The target is a DUF3848 domain-containing protein from Lachnospiraceae, or possibly one domain of it.

Target sequence: MEEKIQSLYQKLRDISALYLIYRMQNNVEQVKKIIPEIQEFVLWFLDENRFGVEEELYQGMCQNIIVILDDILQAMEQEDIVLLHDAVAYGLMEYLQLFVEEEQEEGTDDNL

Starting nanobody (the binder), numbered sequentially rather than by an antibody scheme: EVQLVESGGGLVQAGGSLRLSCVASGIDVGDSILAWYRQPPGNERDWVATIVQEHTRYADSVKGRFTVSRDNAKNTLYLQMNSLEPEDTATYYCWDLLNMIWGQGTLVTVSS

This is the structural model for those sequences.
Amino acid sequence: MEEKIQSLYQKLRDISALYLIYRMQNNVEQVKKIIPEIQEFVLWFLDENRFGVEEELYQGMCQNIIVILDDILQAMEQEDIVLLHDAVAYGLMEYLQLFVEEEQEEGTDDNL
Amino acid sequence: EVQLVESGGGLVQAGGSLRLSCVASGIDVGDSILAWYRQPPGNERDWVATIVQEHTRYADSVKGRFTVSRDNAKNTLYLQMNSLEPEDTATYYCWDLLNMIWGQGTLVTVSS
């Protein structure tokens, strides 16, 4: 599952960067291609408290991811590129990031 | 082929109840991210409720009055609507995220 999460995170980051930095307006079309991966992650997250955090915190996270999912659904239905970007960049990706390894491999220079 | 067929709509007086059904084929409702939307006459579709596994979420306007559920054996999604108000008058649709597909809709008319 970790490899799938890493792949999904990178795909969404690329789509978000194309939208935000390069002003591309095709994020609905691009996200549509990866809906199966988004669904798989959401179902996986909702099935179990993966980090063993306090149950109250976990339930709040579940409610939050469902809010994010509802925004994605609305954005896809309405072809609302702004809502979709916000739901992805400031919602879904933050939850994916919890499981993504923040390795600085490309910067191998540890200074010392 | 994925299909969603809504039913159970009709004319009901304010304060009444209806139960809508969405029979699915080509998907398994137990493994799907599903939602109810509604389109009031002359207006855009509005989100009503989402169900994913054991998690449910509702729009503020229907919270406490509507309940979404499913029957996996019948492959059917339900919307129980109680304490209906004239403002609930709309065509109700079920929505499947994975295939980005709507049903044909079922009309609910709430008279005062």

All structures and binding effects here are computed predictions, not measurements.

## Mutant 1

The starting binder is the reference. Its D31 grazes target Q39 and L43, A35 has no steady partner, and L97 rests on target I35 and L73. What do D31R, A35L and L97F do?

They are predicted to strengthen binding, and this mutant becomes the reference. Binder R31 still only grazes, but L35 reaches target L73, and F97 spans target I35, I38, Q39, L69 and L73. The larger nonpolar side chains probably fill out this greasy helical surface.

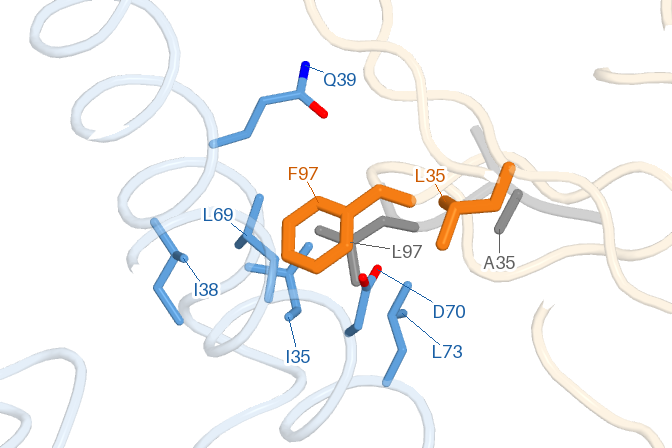
L97F and A35L near target I35, L69 and L73, with old side chains gray, new ones orange and target residues blue. Here and below, any dashes link polar atoms that lie close in one sampled model; the discussion ignores those that don't recur across predictions.

## Mutant 2

Binder I33 touches target Q39, V42, L43 and L69, and V52 touches target L46. Binder R57 lies along target I66 and V67 and forms a salt bridge with D70. How do I33M, V52Y and R57L fare?

The mutant is predicted to bind far worse. The pose shifts, binder M33 loses target Q39, and Y52 trades target L46 for L43. Binder L57 cannot make the salt bridge, and T50's hydrogen bond to target D70 also goes. Tyrosine's bulk and the lost polar pairing are both plausible causes.

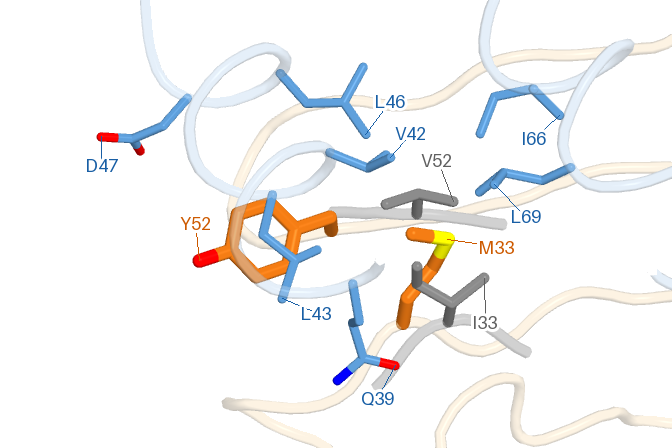
I33M and V52Y beside target V42, L43 and L46.

## Mutant 3

Binder Q53 touches target L43 and L46, hydrogen-bonding to the L43 backbone. Binder H55 meets target L46, C62 and I66, while M100 meets target K32 and M76. What follows from Q53L, H55F and M100Q?

Binding is predicted to strengthen, making this the reference. Binder L53 lies against target L43, L46 and D47, F55 adds target Q59 to histidine's contacts, and Q100 touches only lightly. Covering the target's leucines with nonpolar groups seems to outweigh the lost hydrogen bond.

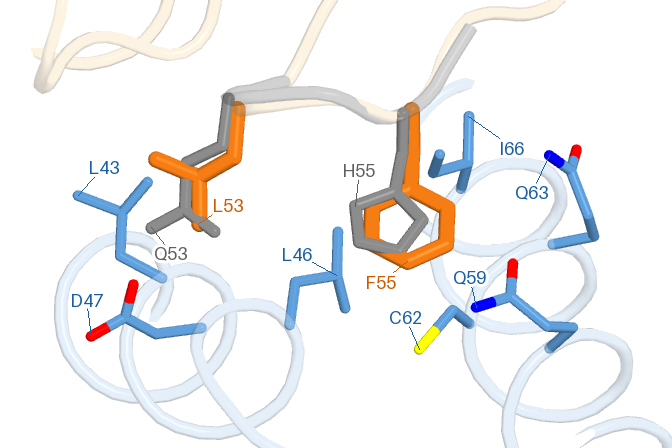
H55F and Q53L around target L43, L46, C62 and I66.

## Mutant 4

Binder S32 brushes target Q39, R57 pairs with target D70, and F97 covers the target's I35/L69/L73 patch. Binder L98 touches target P36 and Q39, with a backbone hydrogen bond to Q39. What about S32G, R57Y, F97L and L98D?

Together they are predicted to weaken binding sharply. No reliable pose emerges, so new contacts are unknown. Removing a salt bridge while reducing nonpolar coverage in CDR3 may explain it.

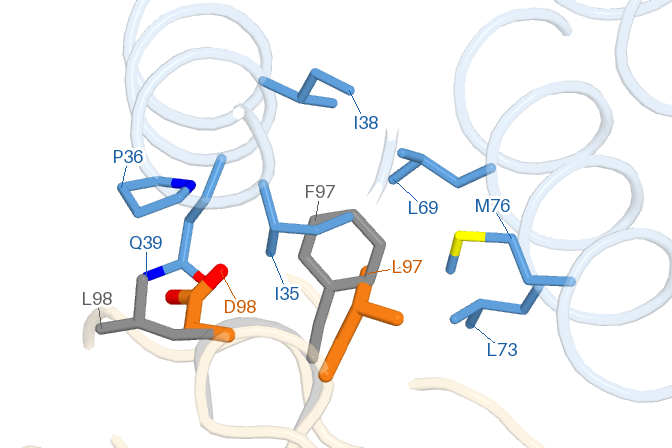
F97L and L98D, overlaid on the reference pose, near target I35, P36 and Q39.

## Mutant 5

Binder L53 borders target L43, L46 and D47, and F55 reaches target Q59 and I66. Binder F97 covers its patch, while Q100 skims target M76. Where do L53E, F55H, F97L and Q100M lead?

This mutant is predicted to bind much worse. Binder M100 regains target K32, but H55 loses target Q59 and L97 loses target I38 and Q39. Binder E53 puts a negative charge near target D47, probably adding repulsion to thinner packing.

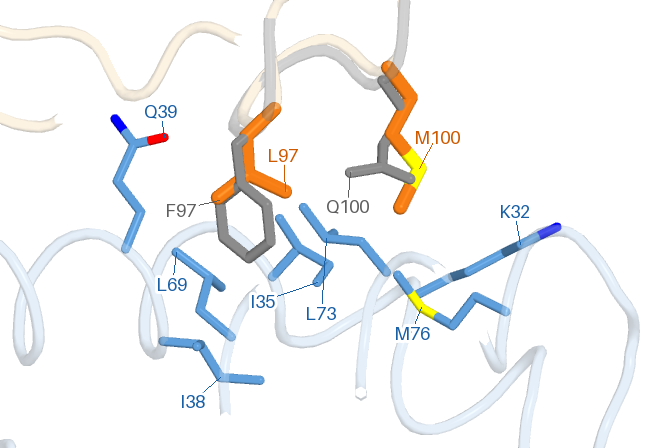
F97L and Q100M near target K32, I35, L73 and M76.

## Mutant 6

Binder S32 sits lightly by target Q39, while L53 and F55 share target L46. What happens with the charged replacements S32D, L53D and F55R?

They are predicted to weaken binding greatly. Binder D32 stays peripheral, and R55 keeps much of the packing and hydrogen-bonds to target Q59. Binder D53 has no steady contact, suggesting that a short acid suits neither the target's leucines nor its D47.

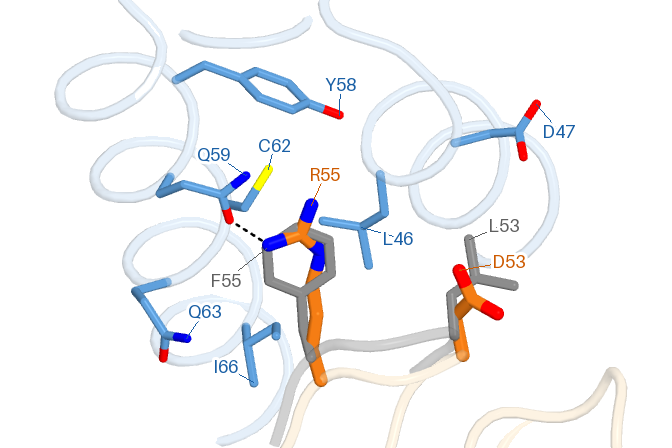
F55R and L53D near target L46, D47 and Q59.

## Mutant 7

Binder R57 pairs with target D70, F97 spans target I35 to L73, and L98 leans on target P36 and Q39. What is the effect of R57I, F97A and L98S?

The design is predicted to bind far worse. Binder I57 keeps only target I66, A97 keeps only target L73, and S98 makes glancing contact. A new hydrogen bond from binder W47 to target D70 apparently cannot offset the lost packing and salt bridge.

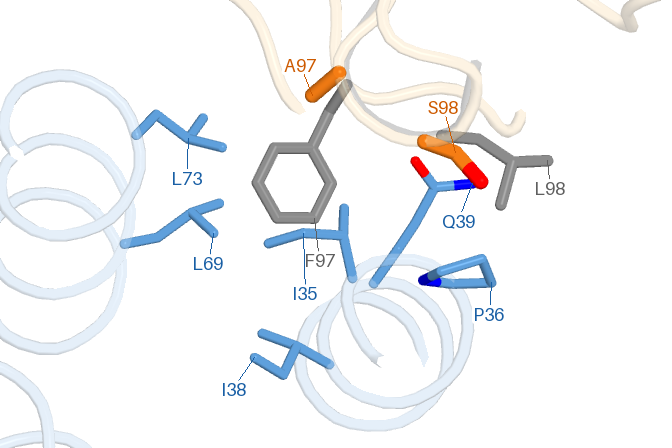
F97A and L98S facing target I35, P36, Q39 and L73.

## Mutant 8

Binder D28 has no steady partner, S32 brushes target Q39, and L35 rests on target L73. Do D28T, S32A and L35A matter?

They are predicted to weaken binding. Binder T28 and A32 remain as detached as before, while A35 hardly reaches target L73. Binder L98 also loses its hydrogen bond to target Q39. The shorter side chain at 35 is a likely contributor, though it is not tested alone.

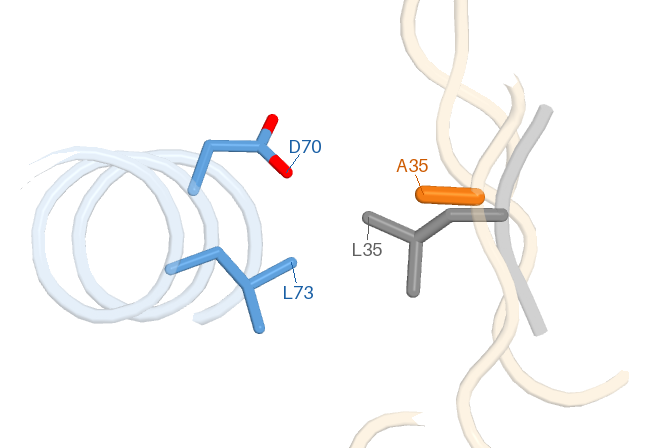
L35A beside target D70 and L73.

## Mutant 9

In this model of the reference, binder R31 forms a salt bridge with target D47. Binder F97 covers its patch, and L98 meets target P36 and Q39. How do R31F, F97A and L98Y compare?

Binding is predicted to weaken markedly. Binder F31 cannot pair with an acid, A97 retains only target L73, and Y98 keeps leucine's partners without the hydrogen bond. Rings added nearby do not appear to replace the one at 97.

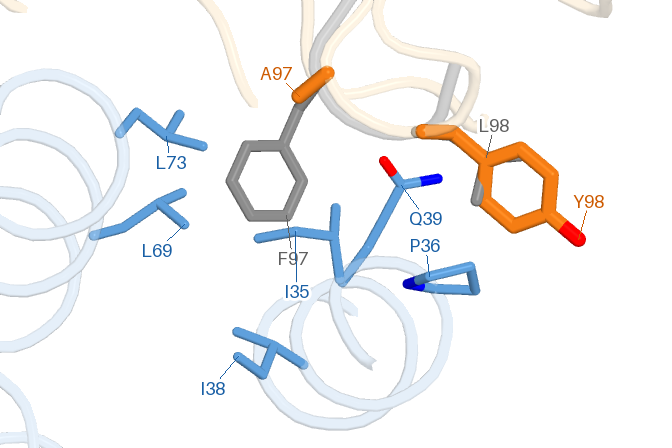
F97A and L98Y near target I35, P36, Q39 and L73.

## Mutant 10

Binder S32 grazes target Q39, V52 and L53 touch target L46, and F97 covers the patch around target L69. What comes of S32W, V52L, L53K and F97S?

The mutant is predicted to bind far worse. Binder W32 finds no steady partner, although L52 adds target L43 and K53 forms a salt bridge with target D47. Binder S97 hydrogen-bonds to target Q39 but abandons I35, I38 and L69. The polar gains probably cannot repay that uncovered surface.

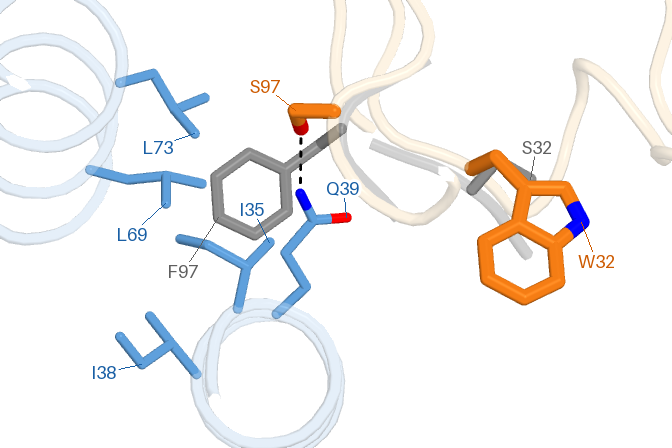
F97S and S32W near target I35, Q39 and L73.

## Mutant 11

Binder V52 touches target L46, R57 pairs with target D70, and F97 lies against target I35, L69 and L73. What do V52S, R57G and F97Y bring?

They are predicted to weaken binding severely, with no trustworthy placement of the binder. Serine is less hydrophobic than valine, glycine has no side chain to pair, and tyrosine brings a hydroxyl to a greasy site. Any of these could contribute.

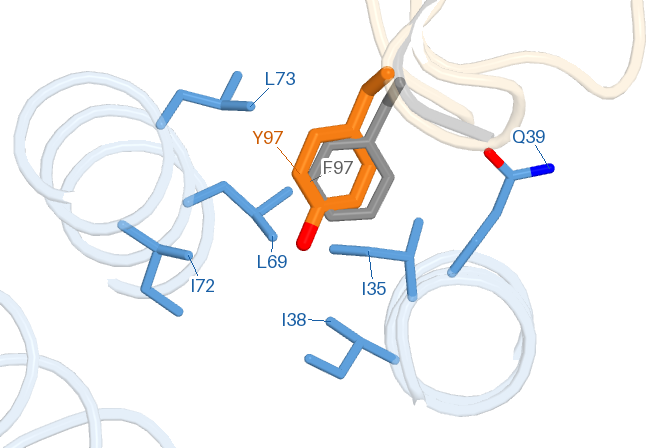
F97Y, overlaid on the reference pose, among target I35, L69 and L73.

## Mutant 12

Binder R57 pairs with target D70, F97 covers its patch, L98 meets target P36 and Q39, and Q100 skims target M76. How does the combination R57A, F97Y, L98Y and Q100I perform?

It is predicted to bind much worse. Binder Y98 preserves leucine's contacts and I100 stays marginal, but A57 keeps only target I66. Binder Y97 hydrogen-bonds to the target L69 backbone while losing I38, Q39 and L73. The missing salt bridge and narrower ring contact are the likeliest costs.

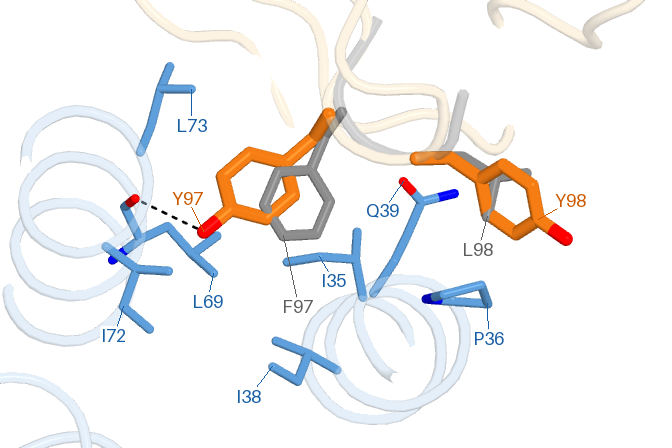
F97Y and L98Y near target I35, P36 and L69.

## Mutant 13

Binder V52 contacts target L46, T56 brushes target Q63, and F97 spans target I35 to L73. What results from V52T, T56H and F97M?

They are predicted to weaken binding greatly, and the complex cannot be modelled with confidence. A hydroxyl at binder position 52 and the loss of the rigid ring at 97 may matter, but there are no contacts to tell.

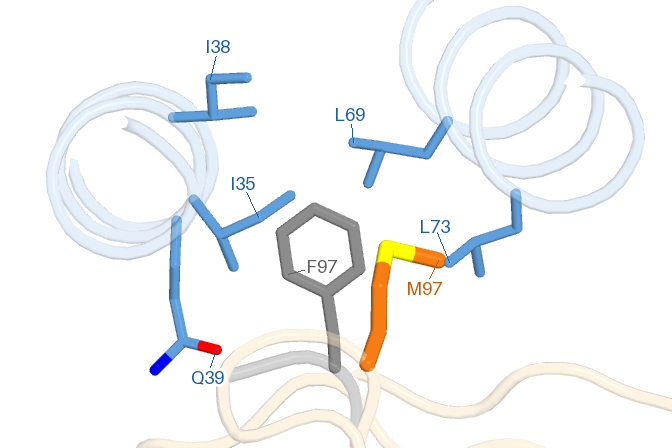
F97M, overlaid on the reference pose, near target I35, L69 and L73.

## Mutant 14

Binder L35 and F97 share target L73, F55 reaches target Q59, and Q100 skims target M76. What if L35A, F55H, F97L and Q100M restore the starting residues?

The mutant is predicted to bind worse. Binder A35 loses contact, L97 keeps only target I35 and L73, and M100 touches target K32. Binder H55 loses target Q59 but hydrogen-bonds to the L46 backbone. Mutant 5 has L53E in place of L35A and falls further, suggesting that the acid is the costlier edit.

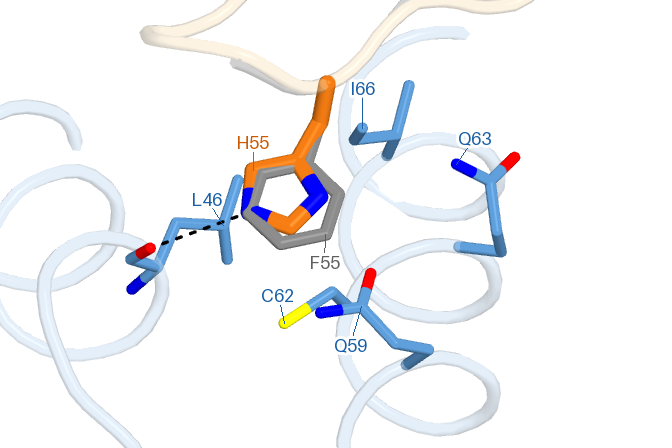
F55H among target L46, Q59, C62 and I66.

## Mutant 15

Binder D28 and E54 have no steady partners, V52 touches target L46, and W95 grazes target L73. What do D28T, V52I, E54R and W95V change?

They are predicted to strengthen binding, and the mutant becomes the reference. Binder I52 reaches target V42, L46 and I66, and R54 hydrogen-bonds to the target D47 backbone. Binder T28 and V95 remain peripheral, while Y37 now meets target L73. Fuller packing and a positive charge near the target's acidic D47 and E48 plausibly help.

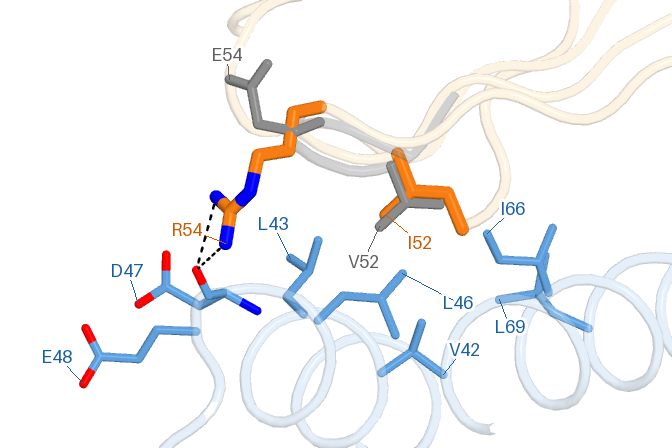
V52I and E54R near target V42, L46, D47 and I66.

## Mutant 16

Binder I52 sits among target V42, L46 and I66, F97 covers its patch, and Q100 skims target I35, L73 and M76. How do I52L, F97M and Q100R turn out?

Binding is predicted to weaken sharply, and no dependable pose is found. The binder's two packing sites may be sensitive to shape, or R100 may be repelled by target K32. The cause stays unresolved.

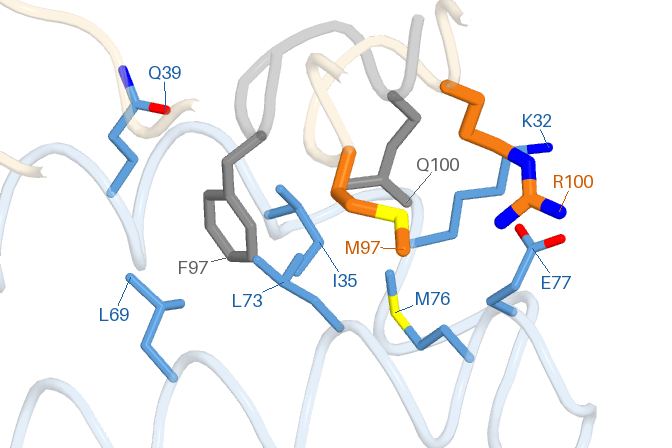
F97M and Q100R near target K32, I35, L73 and M76.

## Mutant 17

Here binder R31 only grazes target Q39 and L43. Binder L53 lies against target L43, L46 and D47, and F97 covers its patch. What follows R31F, L53D and F97A?

The mutant is predicted to bind far worse, with its placement uncertain. Binder D53 and A97 each lose contacts in earlier mutants, so together they probably undermine both nonpolar sites.

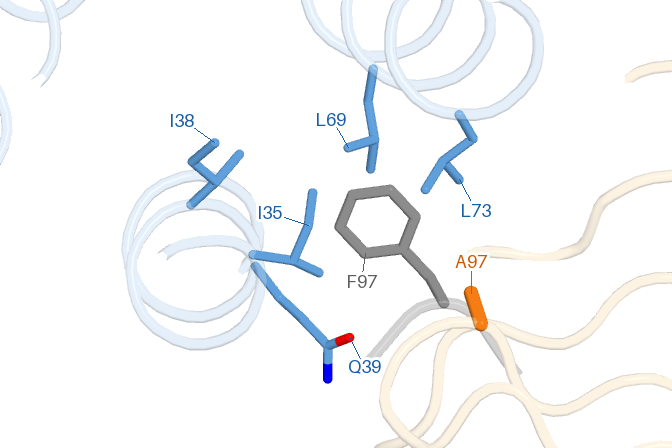
F97A facing target I35, I38, L69 and L73.

## Mutant 18

Binder I33 touches target Q39, V42, L43 and L69, R57 pairs with target D70, and L98 meets target P36 and Q39. What about I33T, R57E and L98Y?

They are predicted to weaken binding severely, leaving no credible pose. Binder E57 would likely repel target D70, and T33 offers less nonpolar surface. Binder Y98 is less suspect, having kept its packing in mutants 9 and 12.

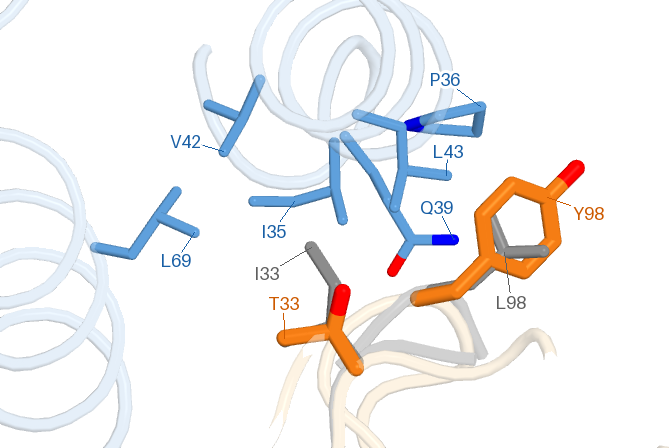
I33T and L98Y near target P36, Q39, V42 and L43.

## Mutant 19

Binder I33 reaches target V42 and L43, while L35 and F97 both touch target L73. How do I33A, L35Y and F97M fare?

The design is predicted to bind worse. Binder A33 keeps only faint contacts, though Y35 hydrogen-bonds to target D70. Binder M97 trades target I38 and Q39 for I72 and M76. The gap at 33 may outweigh these gains. This milder loss also suggests that F97M alone does not explain mutants 13 and 16.

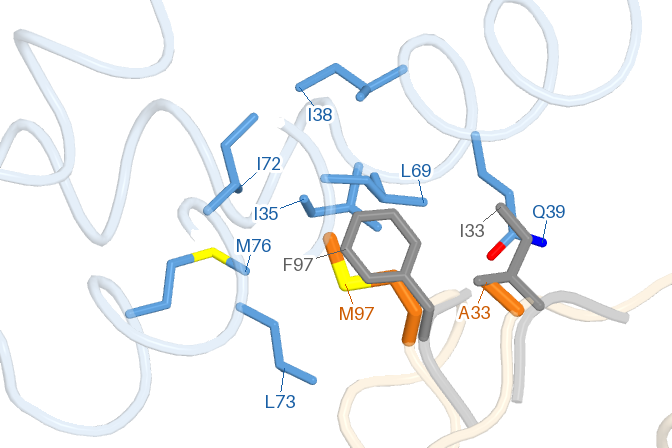
F97M and I33A near target I35, Q39, L69 and L73.

## The final design

Mutant 15, which also carries the edits of mutants 1 and 3, is the best overall. It has a confidently modelled interface and is predicted to bind far better than the start.

Final sequence: EVQLVESGGGLVQAGGSLRLSCVASGITVGRSILLWYRQPPGNERDWVATIILRFTRYADSVKGRFTVSRDNAKNTLYLQMNSLEPEDTATYYCVDFLNQIWGQGTLVTVSS

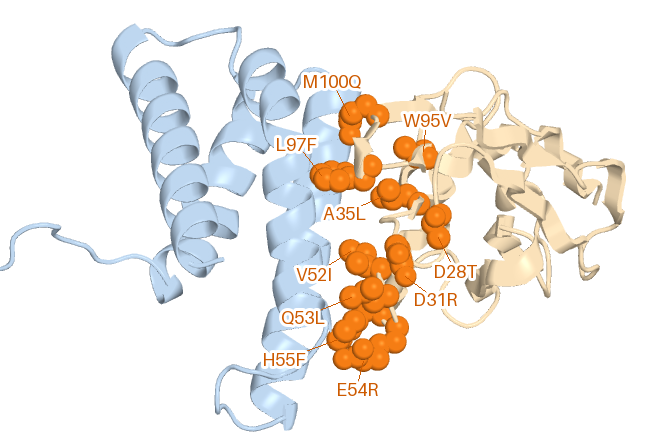
The final complex, with the target pale blue, the binder pale orange and side chains that differ from the start as orange spheres.

## What the target wants

The predictions favor nonpolar coverage of two patches on the target's helices. Around target I35, I38, L69 and L73, they favor binder F97, supported by L35, with L98 alongside on target P36 and Q39. Around target V42, L43, L46, C62 and I66, they favor binder I33, I52, L53 and F55.

The target's acids are best met by positive charges and hydrogen-bond donors. Binder R57 and T50 engage target D70, binder R45 pairs with target E77, and binder R54 reaches the target D47 backbone. Binder positions 28, 32, 95 and 100 make little contact in the final design.

The predictions disfavor acids at binder position 53, shrinking 33 or 35, and replacing R57 or F97, whose every replacement comes in a mutant predicted to bind worse. Because edits always come in groups, these preferences are inferred from recurring patterns, and no single edit's effect is isolated.